Fitting a nanobody to a UPF0102 protein

A phenylalanine sat in a strand of HMPREF3127_03140, a UPF0102 protein from Bacteroidota, amid a site of greasy and charged side chains. That protein was the target for a 117-residue nanobody. Every structure and binding outcome here was predicted, not measured.

The target: MAKHLETGEWGEQMAMEYLVKIGYKIVLRNWRFKNLEVDLIVVDKDTLVFVEVKTRSGTDFGEPYEFVDRKKQRLLIRAAQAYILKTGYVGEVRFDVVAITKSPKTALNHIKDAFWDS

The starting nanobody: QVQLVESGGGLVQPGGSLRLSCAASRSLSSFIIIGWYRQAPGKERESVASHLGDRYTDYADSVKGRFTISRDNAKNTVYLQMNSLKPEDTAVYYCTTVRRGSGSQSWGQGTQVTVSS

Predicted starting complex, target first:
């Protein structure tokens, strides 16, 4: 059965493939708890990485597509704490952004440690 | 076993300030989460302020700009500076930690903060 992927689902799939290619391990996709949501949870060696995936069709203008505003950053940090408490994870944590533009040609920008001044 | 001892609670007028302390029995670097929760009568316990790792700090919306979490690593002590206190801040405040390695969560016994108009 052919899949009809929404832009967001396509972006998450692209991000997952990229992250696996560079050696990360996928832990969870679309993790939700109460009002908290994380697009991807992955492991980079000994670090648990919470990943926000930003996808645009390439014709949109506005804020830089890599940008995650402070409110979203706070929600992601809160989500990471909830995840740690529920699962007992005990290693280091990091927040990354994977920004993907679909057209006119696919471009991917991986921003490691994106919340360094939070 | 991690012991956490809170102190600094008390009775204060609206608009006043208090500084809570939490002395930990282990180095603060041994924790992945260090935080303050509170519980008002008849309410569920809620997060107030927390450190995640060495770099990330979060505050509940209701206290942002008024409360500040900080630490003194040499004294193994975490603080909560509470300014511009309001009656709705009245609660028992608890220090909590989640230990690196084991993932065990520890809680203090709590310290009462009462803001009376």
């Amino acid at each position: 059965m052919a899949k009809h992927l929404e832009t967001g689902e396509w972006g998450e799939q692209m991000a997952m493939e990229y992250l696996v290619k560079i050696g990360y391990k996928i832990v969870l996709r679309n993790w939700r708890f109460k009002n908290l949501e994380v697009d991807l949870i992955v492991v980079d060696k000994d670090t648990l990485v919470f990943v926000e995936v930003k996808t645009r069709s390439g014709t949109d203008f506005g804020e830089p597509y890599e940008f995650v505003d402070r409110k979203k950053q706070r929600l992601l940090i809160r989500a990471a704490q909830a995840y740690i408490l529920k699962t007992g994870y005990v290693g280091e944590v990091r927040f990354d952004v994977v920004a993907i533009t679909k057209s006119p040609k696919t471009a991917l920008n991986h921003i490691k440690d994106a919340f360094w001044d939070s | 076993q991690v012991q956490l001892v809170e102190s600094g609670g008390g009775l204060v007028q609206p608009g006043g300030s208090l500084r809570l302390s939490c002395a930990a029995s282990r180095s603060l670097s041994s924790f992945i989460i260090i935080g303050w929760y509170r519980q008002a009568p008849g309410k569920e316990r809620e997060s107030v302020a927390s450190h995640l790792g060495d770099r990330y700090t979060d505050y509940a919306d209701s206290v942002k700009g008024r409360f500040t979490i900080s630490r003194d690593n040499a004294k193994n002590t975490v603080y909560l500076q509470m300014n511009s206190l309001k009656p709705e801040d009245t609660a028992v405040y608890y220090c909590t930690t989640v230990r690196r390695g084991s993932g065990s969560q520890s809680w203090g016994q709590g310290t009462q903060v009462t803001v009376s108009s």

Numbering runs sequentially along each chain. Positions always belong to the nanobody, while names like F95 belong to the target. A script made each candidate from the template, the best design so far, and outcomes are relative to that template.

At the start, CDR2 lay against I77, R78 and Q81 in a helix, V93 and F95 in a strand, and D113 and W116 in a loop. CDR1 touched Q81 and I84, and CDR3 reached L85 and E92.

The first candidate changed R to L at position 55, Y to L at 56 and R to Y at 100: a far worse predicted binder. No reliable pose emerged. The arginines had formed salt bridges with D113 and E92, and the tyrosine had hydrogen-bonded to D113. None of the replacements could preserve a charge pair, a plausible cause.

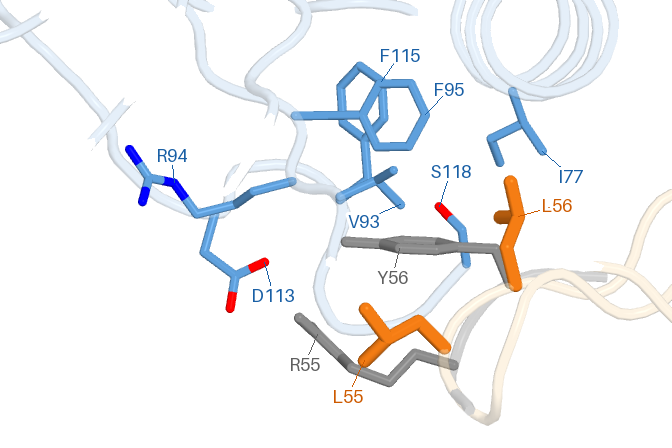
Leucines at 55 and 56 overlaid on the earlier pose near I77, F95 and D113, with old side chains gray, new ones orange and the target blue. These views use one predicted model apiece and draw its polar contacts as dashes; a bond that most other predictions lack is treated as absent in the text.

The effect of I to W at position 32, L to A at 52 and Y to V at 56 was predicted to be much weaker binding. The model could not place this candidate confidently. Shrinking 52 and 56 probably uncovered F95, which both had touched, while tryptophan may have crowded I84.

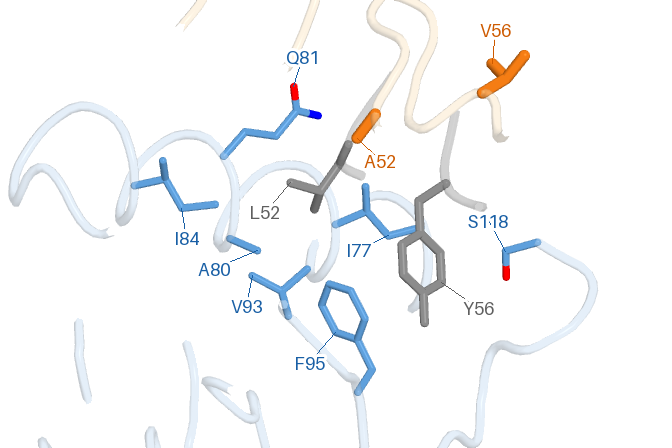
Alanine at 52 and valine at 56 overlaid on the earlier pose near I77, V93 and F95.

Under Y to F at position 56 and G to V at 101, predicted binding was better. Phenylalanine gave up the hydrogen bond to D113, kept I77 and F95, and added F115, W116 and D117. Position 101, in CDR3, only grazed V90 either way. The ring's broader packing looked the likelier cause, though it was not tested alone. This became the template.

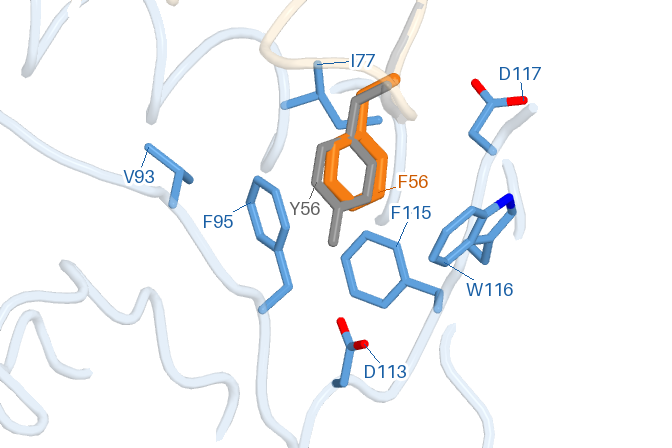
Y to F at 56 among I77, F95, F115 and W116.

Next came I to L at position 32 and Y to F at 59: a worse binder in the prediction. Leucine kept I84 but lost V93, although neighboring position 33 picked up L85. Position 59 still bonded to R78 through its backbone. The lost packing may have mattered, but the changes could not be separated.

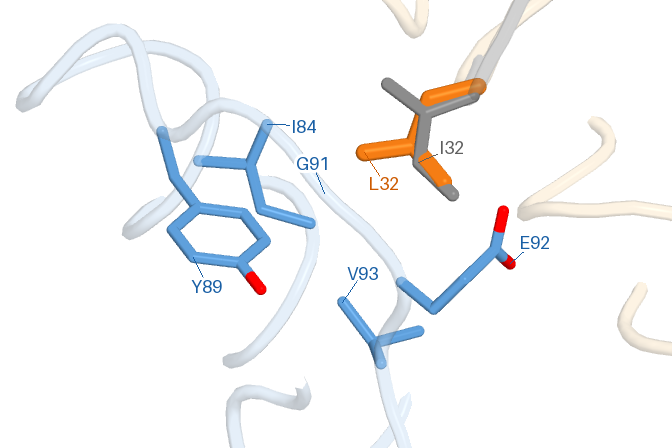
I to L at 32 beside I84 and V93.

The effect of I to L at position 32, D to G at 54 and S to E at 104 was expected to be far weaker binding. The pose became uncertain. Neither 54 nor 104 had held a steady contact, so contacts explained little; glycine may have loosened CDR2.

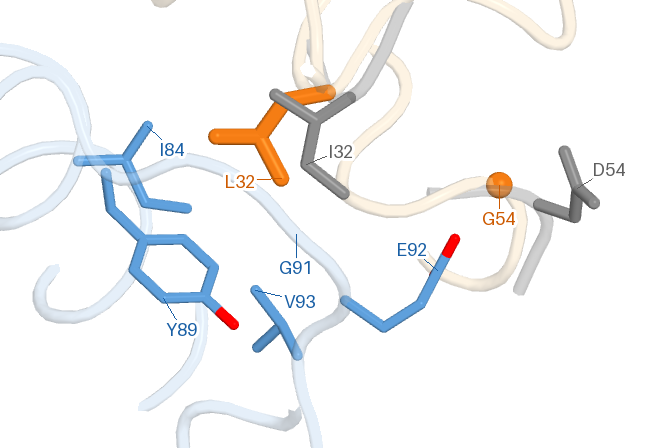
Leucine at 32 and glycine at 54 overlaid on the earlier pose, with I84 and V93.

With I to L at position 32, L to I at 52 and D to Y at 58, modelled binding was much worse. No convincing complex formed. Tyrosine could not replace the aspartate's salt bridge with R78, and isoleucine, branching nearer the backbone, may have fitted poorly among I77, Q81, V93 and F95.

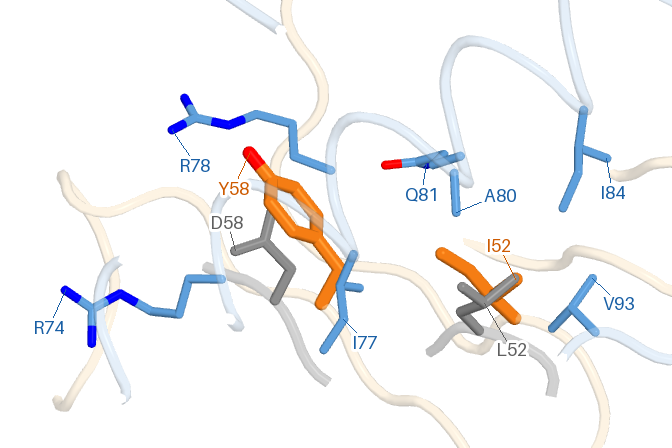
L to I at 52 and D to Y at 58 near I77, R78 and Q81.

Then came R to E at position 55 alone: a far worse predicted binder. It had no dependable pose. An acid now stood where arginine had paired with D113 and leaned on W116, presumably turning attraction into repulsion.

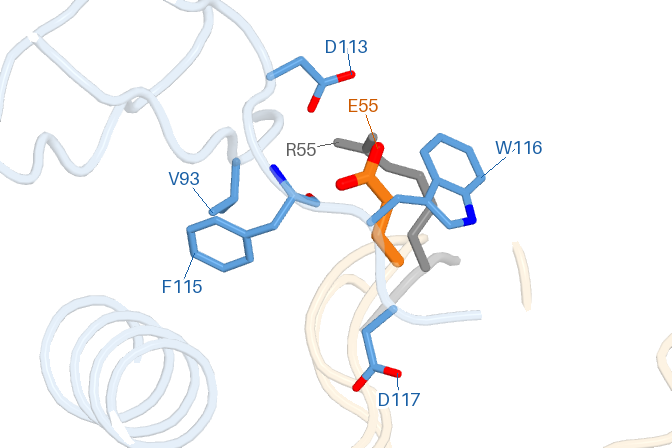
Glutamate at 55 overlaid on the earlier pose near D113 and W116.

The effect of I to L at position 32, R to L at 55 and G to D at 103 was that predicted binding got much weaker. Again the placement was uncertain. Position 103 had only brushed G88, Y89 and V90, so the missing charge opposite D113 was the main suspect.

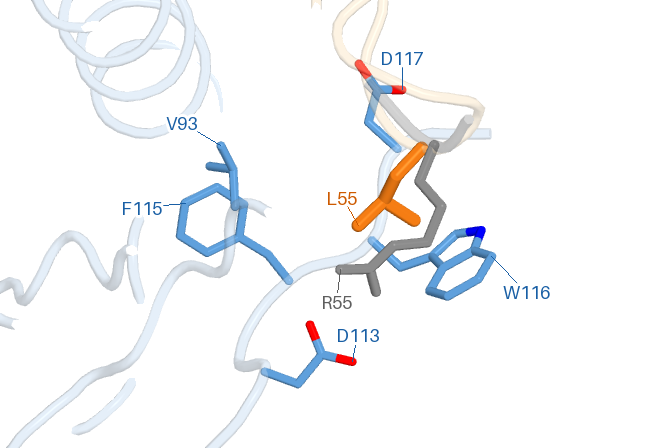
Leucine at 55 overlaid on the earlier pose near D113 and W116.

Under Y to E at position 59, R to S at 99 and S to E at 104, computed binding was better. Position 59 kept its backbone bond to R78, and the two CDR3 positions made no steady contact before or after. Contacts did not explain the gain, though a more negative nanobody might have suited R74 and R78. All three changes entered the template.

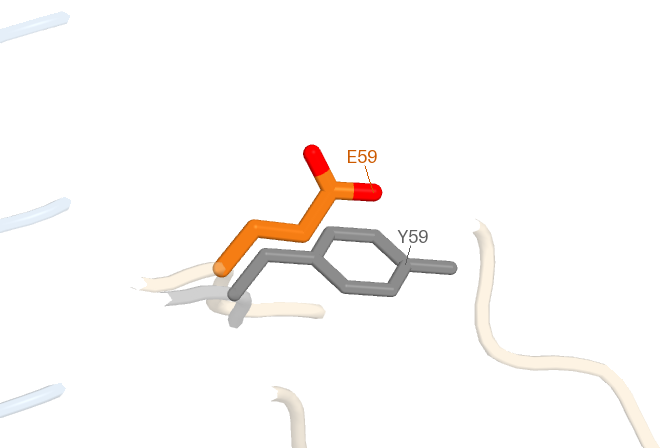
Y to E at 59, with no target residue close enough to draw.

Another candidate combined R to H at position 55, F to Y at 56 and D to H at 58: a far worse binder by prediction. The model found no firm pose. Histidine is mostly neutral, so the salt bridges to D113 and R78 were probably both lost.

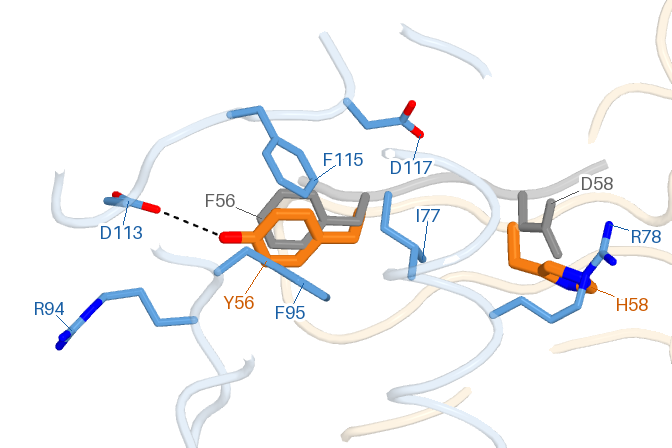
F to Y at 56 and D to H at 58 near I77, R78, F95 and D113.

The effect of I to L at position 32, F to Y at 56 and S to T at 102 was that computed binding got neither stronger nor weaker. Tyrosine kept I77, F95 and F115 and bonded to D113. Leucine added V93 to I84 this time, position 98 picked up L85, and 102 still only skimmed V90. The extra contacts brought no net benefit, and the template stayed.

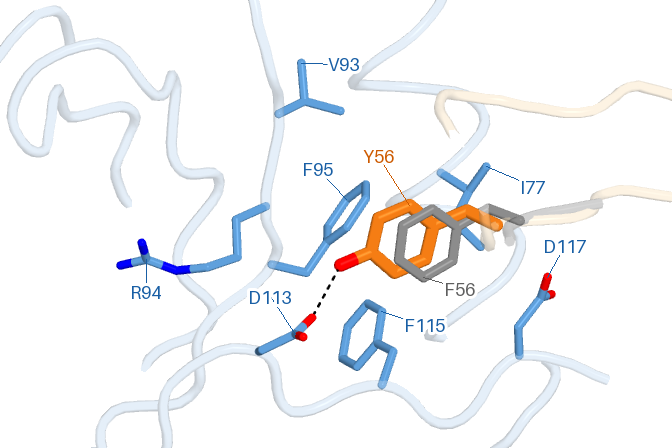
F to Y at 56 near F95, F115 and D113.

Under T to N at position 57 and Q to L at 105, predicted binding was worse. Position 57 went from grazing I77 to a backbone bond with R70, and 105 from grazing L85 to packing against it and Q81. But the nanobody also sat differently, and the new arrangement was apparently poorer overall.

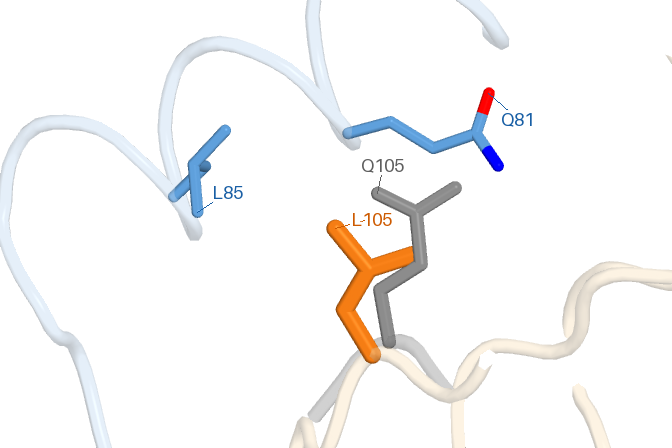
Q to L at 105 beside Q81 and L85, with the old nanobody overlaid on the new pose.

Next was D to E at position 58: essentially no change in predicted binding. The longer acid kept the salt bridge with R78 but stopped packing against it, and the pose shifted. Charge seemed to matter more than length here. The template kept aspartate.

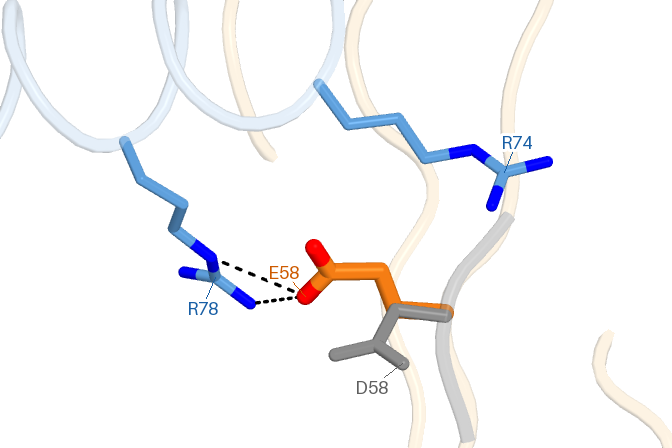
D to E at 58 near R74 and R78, with the old nanobody overlaid on the new pose.

The effect of S to D at position 50, E to D at 59 and S to T at 102 was expected to be weaker binding. In an altered pose, position 50 traded its hydrogen bond to Q81 for a salt bridge with R78, 59 let go of R78, and 102 formed a backbone bond with G91. The new bonds apparently did not repay the losses.

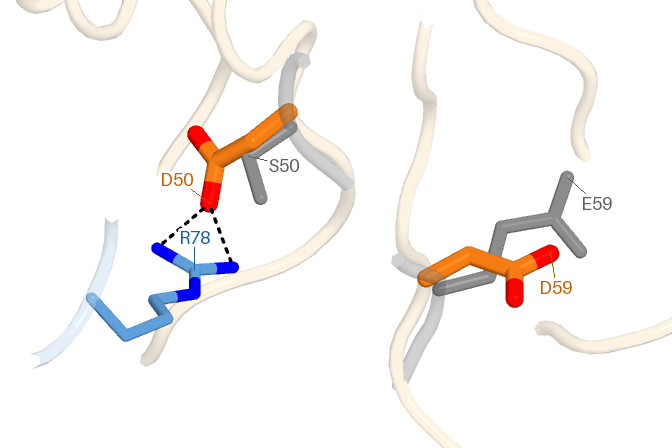
S to D at 50 and E to D at 59 near R78, with the old nanobody overlaid on the new pose.

Under F to Y at position 56 and E to Y at 59, modelled binding was about the same, so the template stood. The ring at 56 kept its packing and added a hydrogen bond to the backbone of F115, while 59 kept its backbone bond to R78. This suggested that neither earlier change at these positions was essential.

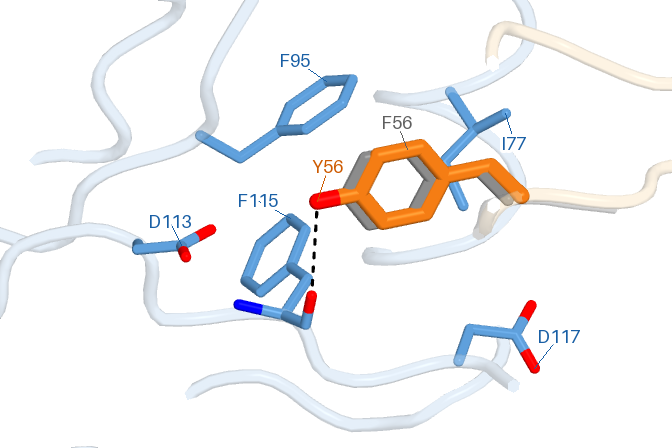
F to Y at 56 near I77, F95 and F115.

Then came I to N at position 33, L to N at 52 and D to Q at 58: a far worse predicted binder. No trustworthy pose remained. Polar amides replaced greasy side chains that had covered Q81, I84, V93 and F95, and the charge facing R78 vanished. Either loss could have been responsible.

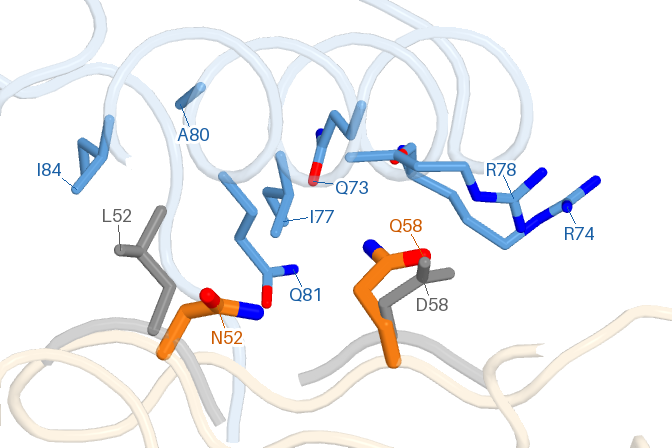
Asparagine at 52 and glutamine at 58 overlaid on the earlier pose near I77, R78 and Q81.

The effect of L to I at position 52 and R to M at 100 was that predicted binding got much weaker. The model could not settle on a placement. Methionine lacked the charge to pair with E92, and isoleucine reshaped the side chain against V93 and F95. The blame could not be divided.

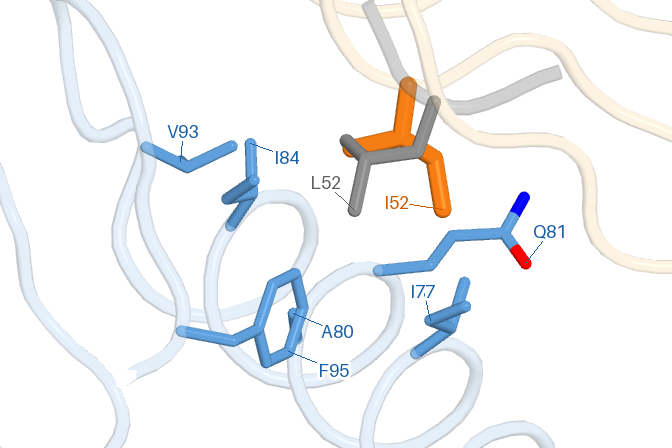
L to I at 52 among I77, Q81, V93 and F95.

Under G to A at position 53, predicted binding was better. Glycine had made no steady contact, whereas alanine just reached V93. The methyl may have filled a small gap or steadied CDR2. It joined the template.

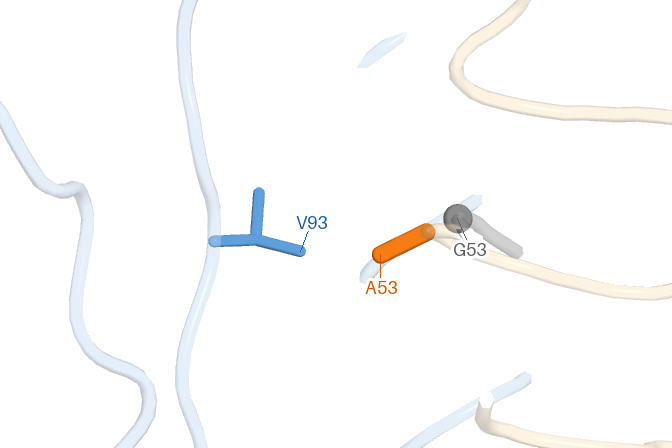
G to A at 53 beside V93.

Next came R to K at position 55: a worse binder in the prediction. Lysine kept the salt bridge with D113, so contacts alone did not explain the drop. Arginine's broad, flat tip may have held the aspartate better, and it stayed.

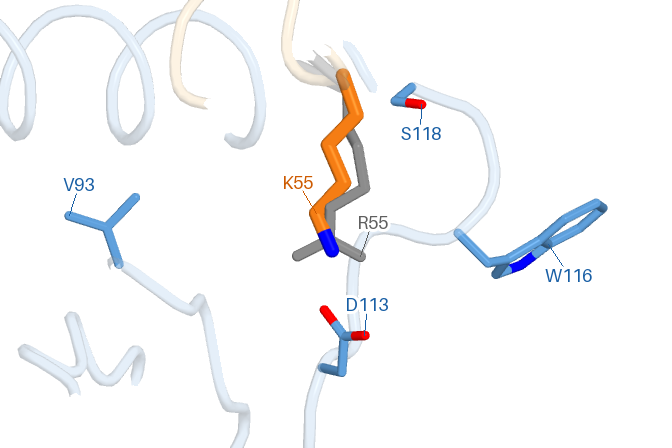
R to K at 55 near D113 and W116.

The best design overall was the candidate that introduced alanine at 53, also carrying phenylalanine at 56, glutamate at 59 and 104, serine at 99 and valine at 101. It was predicted to bind far better than the start, with moderate confidence in the interface.

Its sequence: QVQLVESGGGLVQPGGSLRLSCAASRSLSSFIIIGWYRQAPGKERESVASHLADRFTDEADSVKGRFTISRDNAKNTVYLQMNSLKPEDTAVYYCTTVSRVSGEQSWGQGTQVTVSS

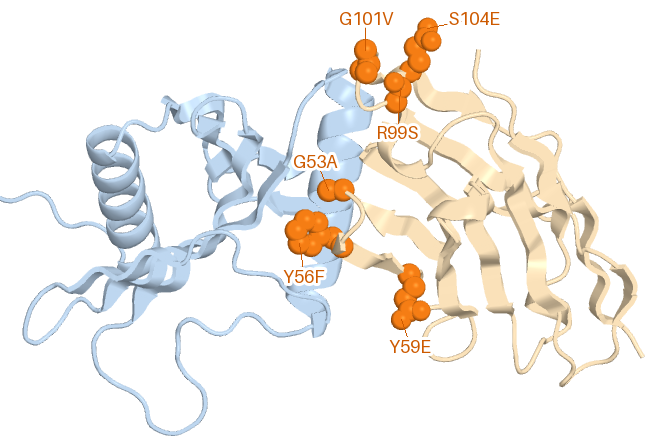
The final complex, with the target pale blue, the nanobody pale orange and changed side chains as orange spheres.

The predictions favored a greasy center held mainly by CDR2: leucine at 52 against I77, Q81, V93 and F95, phenylalanine or tyrosine at 56 against I77, F95 and F115, and alanine at 53 near V93. Isoleucines at 32 and 33 covered I84, and serine at 50 bonded to Q81. Around that center they favored matched charges: arginine at 55 for D113, either acid at 58 for R78 and, less certainly, arginine at 100 for E92.

They disfavored replacing arginine at 55, even with lysine. On evidence from combined changes, they also disfavored neutralizing 58 or 100, replacing leucine at 52, and losing the ring at 56. New contacts that came with a shifted pose brought no predicted gain.